# Designing a nanobody against a 4'-phosphopantetheinyl transferase domain

The target is a 4'-phosphopantetheinyl transferase domain-containing protein from Lachnospiraceae.

Target sequence: MGQAIRIYYAFCPQKAGTPGAYLTYQRKLADKILNHGFENMFQIGFDREKISKGKNGKPYWAGEGEIGFNVSNTNGLVACGISVRKKYGGFEIGVDAEKPRKVRMPVLRKCCSPEEISYILNGQAGSIEEIRGTEGGDGVGFKGIVELGEEGRQRFSQIWTLKESYIKMTGEGLAFPLQQVNFRIGKKIDGGFNITCSQPAFFAQRMVGGYWISVCANGQAEVVWKELSVDSLS

Starting nanobody, numbered sequentially along the chain: QVQLVESGGGLVQAGDSLRLSCAASGRTSSLREMGWFRQAPGKERERVASIRPAIGLTDYADSVKGRFTISRDNAKRTLYLQMNTLKPEDTAVYYCAAKDYSDDWYWGQGTQVTVSS

Computed backbone of the complex, before any changes:
Amino acid sequence: MGQAIRIYYAFCPQKAGTPGAYLTYQRKLADKILNHGFENMFQIGFDREKISKGKNGKPYWAGEGEIGFNVSNTNGLVACGISVRKKYGGFEIGVDAEKPRKVRMPVLRKCCSPEEISYILNGQAGSIEEIRGTEGGDGVGFKGIVELGEEGRQRFSQIWTLKESYIKMTGEGLAFPLQQVNFRIGKKIDGGFNITCSQPAFFAQRMVGGYWISVCANGQAEVVWKELSVDSLS
Amino acid sequence: QVQLVESGGGLVQAGDSLRLSCAASGRTSSLREMGWFRQAPGKERERVASIRPAIGLTDYADSVKGRFTISRDNAKRTLYLQMNTLKPEDTAVYYCAAKDYSDDWYWGQGTQVTVSS
Repeated sequence: MGQAIRIYYAFCPQKAGTPGAYLTYQRKLADKILNHGFENMFQIGFDREKISKGKNGKPYWAGEGEIGFNVSNTNGLVACGISVRKKYGGFEIGVDAEKPRKVRMPVLRKCCSPEEISYILNGQAGSIEEIRGTEGGDGVGFKGIVELGEEGRQRFSQIWTLKESYIKMTGEGLAFPLQQVNFRIGKKIDGGFNITCSQPAFFAQRMVGGYWISVCANGQAEVVWKELSVDSLS
Repeated sequence: QVQLVESGGGLVQAGDSLRLSCAASGRTSSLREMGWFRQAPGKERERVASIRPAIGLTDYADSVKGRFTISRDNAKRTLYLQMNTLKPEDTAVYYCAAKDYSDDWYWGQGTQVTVSS
């Protein structure tokens, strides 16, 4: 039996105003989601003033209670993971949520193993065929450019959110060699994925409303997923 | 903890090009994403382009696709926005921004770009 992790998430369509105002709105929404989860799991109110920063800026709860958390804000969705985090137990989590986006081959080669690239491309090639010429900017010969179709973008985002959830769990940040954390994806009957990773960590993920949400932990875990409505949060 | 300083703005004619620069200092190892935003007179601030600097994954607003290119020189800790085929509607204050692992954004002071007809 693993540690309990709750993943709370809420869809937050862009409202009137600027991207900067929207980003502020998302941070406040994350605080409300964290407060909901803190109250329901620990009977403790969330207080942003009680967040401290660890290695490479990873936030942690420094208030009362042994609470771990991690937040992912992406356009249209906020996801928060909450767990028990004993001060000396070392249980850490990372959460990442993203909607599929366009990607080109140099990006894939920089962050993905050949096996992962095969998985991503086997889903679909993009609607824009190889573009010959000087795009790429590295001063080296011809490179083909593949823009992924819908399934390829889905598979890339699936893999990418897993890698990001690992990085967020460890707190290593920008310098992390992404090609050292690699995944093999299998499907289960009835909604799950068999996720095998080159690093020793626990992973779970779910697709909700066109977003991949991935969670990583440095120990065995049981994940409960909870959708919240922004209108019901106060 | 992170300081961002823009440069390279100015007055140009429609059709011209400009390159904006953003020097980043401080705890730059905590940054996951960087980008450019702009705010025109009387309008709200909008995202122009973003990049995940470790791998070069980019995203662009539809209004600038094909004309603007975001890039990063990791060794110099400098973010760039190459703006080609400028139009009067590109007139705005342009801001450099960065997002850390708490998903909060840091902002620069902005640099003015003015494109005359």

All structures, and the effect of every sequence change, are inferred from computational predictions rather than measured.

## CDR3 near target K168

The first candidate replaces Y with H at binder position 101. The predicted effect on binding is neutral. Y101 rests against target I167, K168 and G173. Histidine keeps I167 and K168, exchanges G173 for N56 and G171, and hydrogen-bonds to the E172 backbone. These contacts may be of similar worth, and the starting design remains the running best.

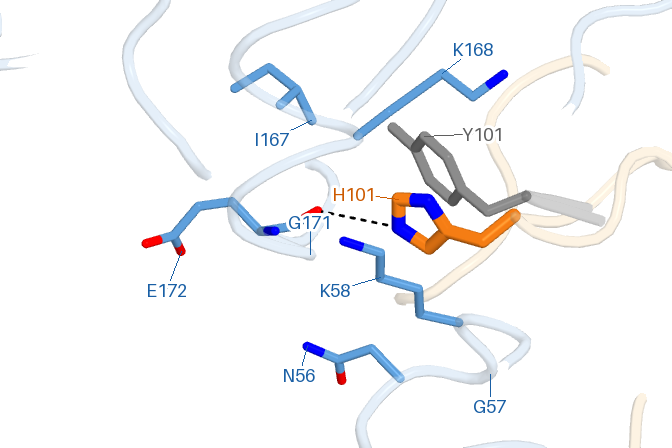
Y to H at position 101, with the old side chain gray, the new one orange, and target residues, including I167, K168 and E172, blue. Here and below, any dashes link polar atoms that lie close in one sampled model; some don't hold up in repeat predictions, and the text doesn't count them.

Under D to E at binder position 103, the interface is predicted to become stronger. Aspartate touches target N73 and hydrogen-bonds to its backbone. Glutamate does the same, but also meets V71 and S72 and forms a salt bridge with K168. Its extra methylene probably brings the negative charge within reach of that lysine. Nearby, binder D104 gains a salt bridge to target K53. This candidate becomes the running best.

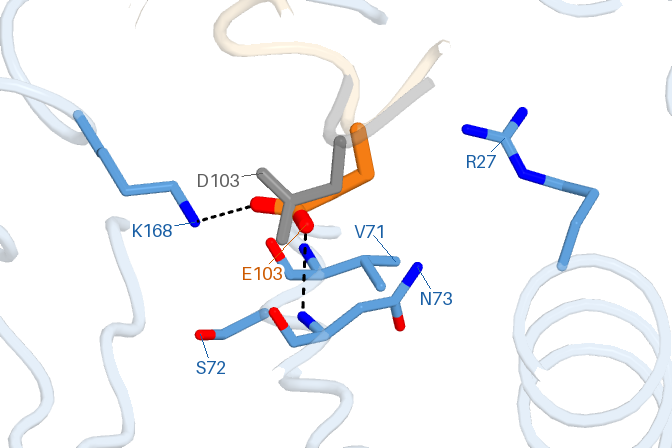
D to E at position 103, with target V71, S72, N73 and K168.

Predicted binding after E to K at binder position 103 is far weaker. The lysine cannot be placed reliably, so its contacts are unknown. A positive side chain cannot replace glutamate's salt bridge to target K168, however, and may be repelled. E103 stays.

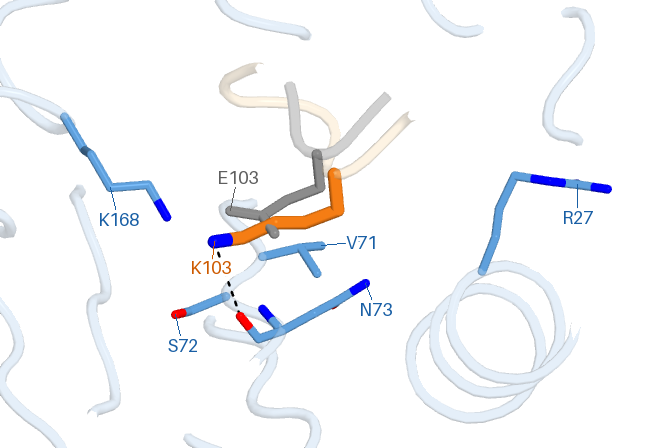
E to K at position 103, with target V71, S72, N73 and K168.

## CDR2 and CDR3 across the target surface

With R to G at binder position 52, binding is expected to be greatly reduced. This CDR2 arginine forms a salt bridge with target E98, whereas glycine makes no consistent contact. Binder I55 also loses target V107 and W160, although binder P53 and L57 gain packing. The salt bridge probably outweighs arginine's closeness to the positive target R101, and glycine may also loosen the loop. R52 is kept.

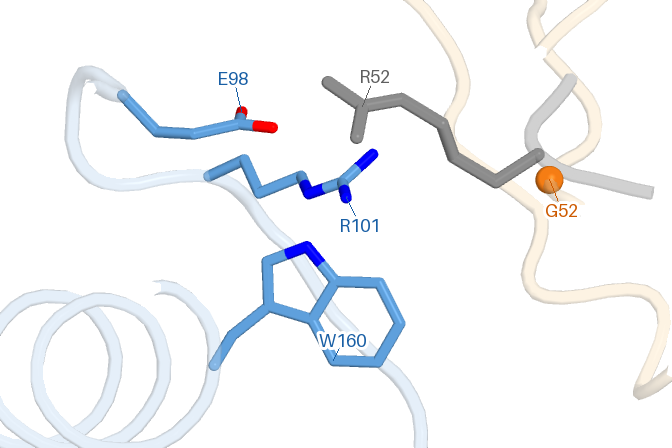
R to G at position 52, with target E98, R101 and W160.

E to M at binder position 103 is predicted to be a large setback. Methionine lies against target Q26, A30, V71 and N73, but lacks glutamate's salt bridge and hydrogen bond. Binder K99 also loses its hydrogen bond to the target N73 backbone. Nonpolar packing appears to be a poor substitute for this polar network, and the replacement is dropped.

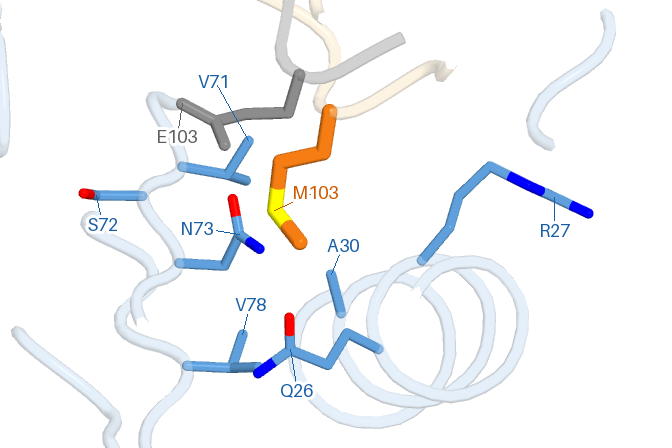
E to M at position 103, with target Q26, A30, V71 and N73.

The modelled complex bearing I to L at binder position 55 is looser than with the running best. In CDR2, isoleucine sits against target V107, C111 and W160. Leucine keeps only W160 and adds L178, while binder F37 loses contact with target L23. The two side chains are similarly hydrophobic, so their branching likely decides the fit. I55 stays.

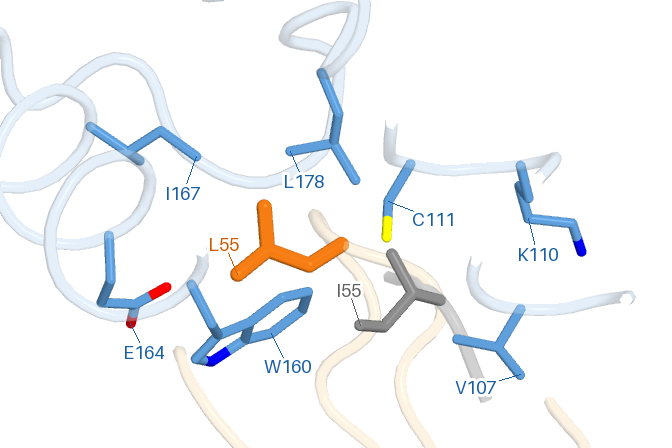
I to L at position 55, with target V107, C111, W160 and L178.

The computed effect of D to E at binder position 59 is neutral. This CDR2 aspartate only grazes target R101, while the longer glutamate packs against it and forms a salt bridge. The cost of shedding water and ordering flexible side chains may cancel the gain. The running best is unchanged.

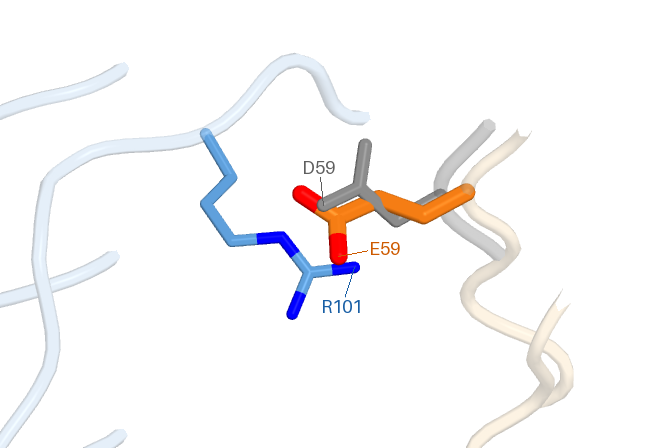
D to E at position 59, with target R101.

Under S to G at binder position 102, the interface is expected to become stronger. In CDR3, serine hydrogen-bonds to target K53 and leans on P59, whereas glycine merely brushes G57 and P59. These direct contacts do not explain the gain. Binder R32 is no longer close to the like charge of target K168, so a more flexible backbone may let the loops settle more favorably. G102 joins E103 in the running best.

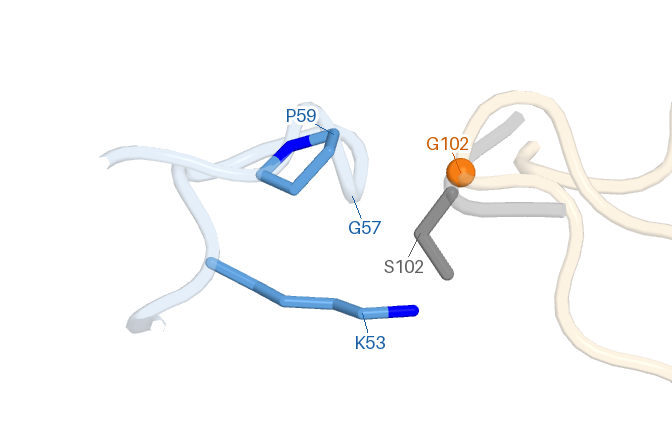
S to G at position 102, with target K53, G57 and P59.

Predicted binding after D to Y at binder position 59 is about the same. Tyrosine, like aspartate, hardly reaches target R101. Together with the glutamate result, this suggests that the position contributes little. D59 is retained.

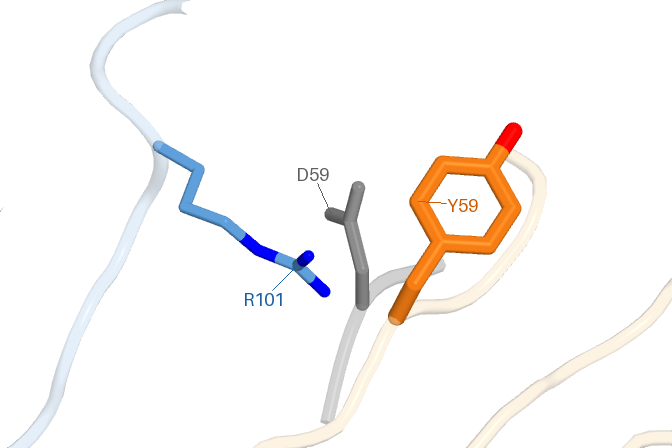
D to Y at position 59, with target R101.

With E to P at binder position 103, modelled binding is sharply reduced. Proline touches only target V71, giving up the bonds to N73 and K168. The salt bridges from binder R32 to target E98 and from binder D104 to target K53 also disappear. New contacts by binder R52 and Y101 apparently do not compensate. Besides removing the charge, proline may distort CDR3. E103 stays.

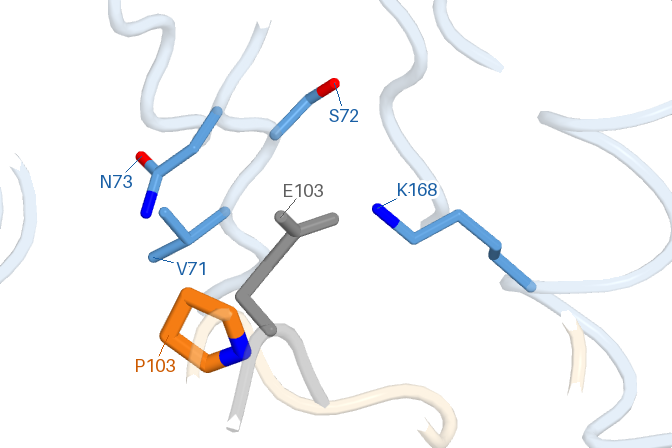
E to P at position 103, with target V71, S72, N73 and K168.

A to S at binder position 54 is predicted to be a wash. This CDR2 alanine skims target K110 and L174, and serine is just as lightly engaged with W160, L174 and L178. The added hydroxyl seems to find no partner, and A54 is kept.

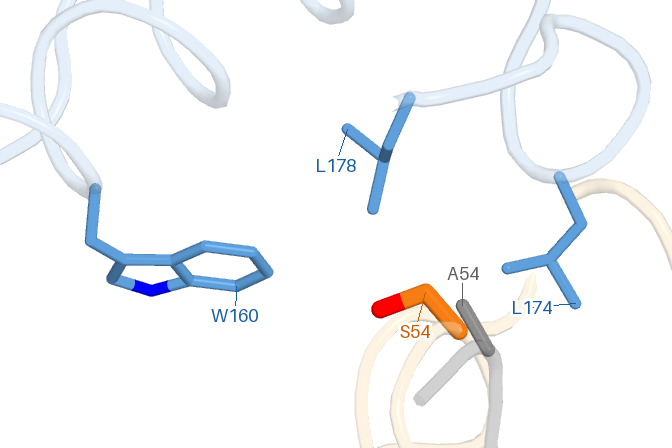
A to S at position 54, with target W160, L174 and L178.

The next candidate repeats E to K at binder position 103, now beside G102. Its complex is predicted to be far looser than with the running best. Glutamate's bonds to target N73 and K168 again give way to a lysine of uncertain placement. A flexible neighbor apparently does not rescue the charge reversal, so E103 remains.

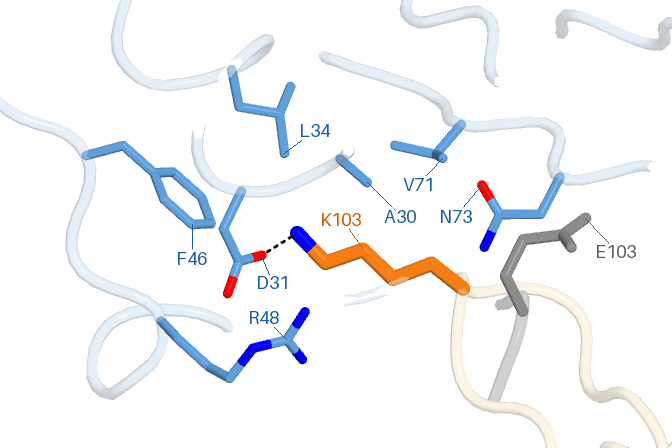
E to K at position 103, with target D31, R48, V71 and N73.

## Around target L23 and L174

The expected effect of W to Y at binder position 105 is neutral. Either ring at this CDR3 position rests on L23 in a target helix, suggesting that the smaller aromatic covers it adequately. The running best keeps W105.

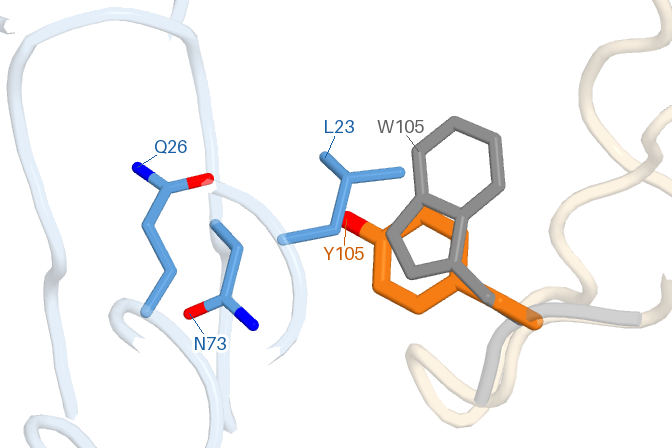
W to Y at position 105, with target L23, Q26 and N73.

Under S to L at binder position 29, the interface is predicted to become stronger. This CDR1 serine shares a backbone-to-backbone hydrogen bond with L174 in a target loop. Leucine preserves that bond and also packs against L174, probably burying more hydrophobic surface. The replacement is carried forward.

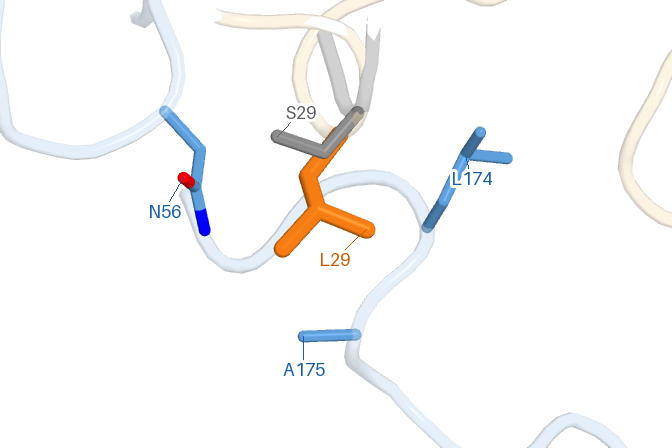
S to L at position 29, with target N56, L174 and A175.

## The whole interface

The best design overall combines S to L at position 29, S to G at position 102 and D to E at position 103. It is predicted to bind far better than the starting design, and its interface is modelled with confidence.

Final sequence: QVQLVESGGGLVQAGDSLRLSCAASGRTLSLREMGWFRQAPGKERERVASIRPAIGLTDYADSVKGRFTISRDNAKRTLYLQMNTLKPEDTAVYYCAAKDYGEDWYWGQGTQVTVSS

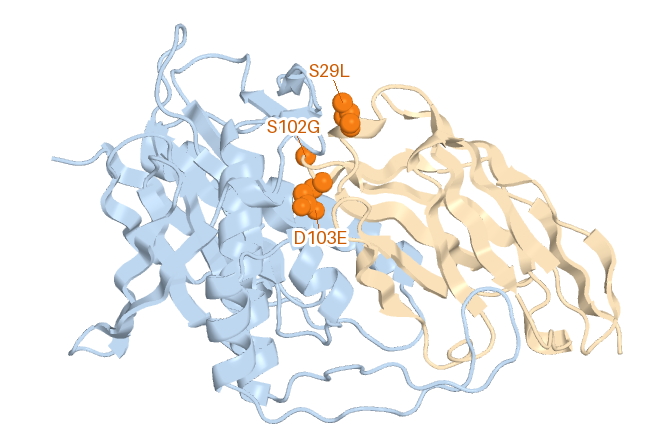
The final complex, with the target pale blue, the binder pale orange, and side chains that differ from the start as orange spheres.

The predictions favor a binder with well-placed charges: glutamate at position 103 to reach target K168 and the N73 backbone, and arginine at 52 to pair with target E98. Binder R32 bridges to target D96, E98 and E164, and binder D100 and D104 to target K53, although no candidate tests these positions.

Around those charges, the predictions favor isoleucine at 55 against target V107, C111 and W160, leucine at 29 against target L174, and glycine at 102. Binder positions 54, 59, 101 and 105 tolerate the replacements tried, without clear gain. The predicted choices to avoid are lysine, methionine or proline at 103, glycine at 52 and, less severely, leucine at 55.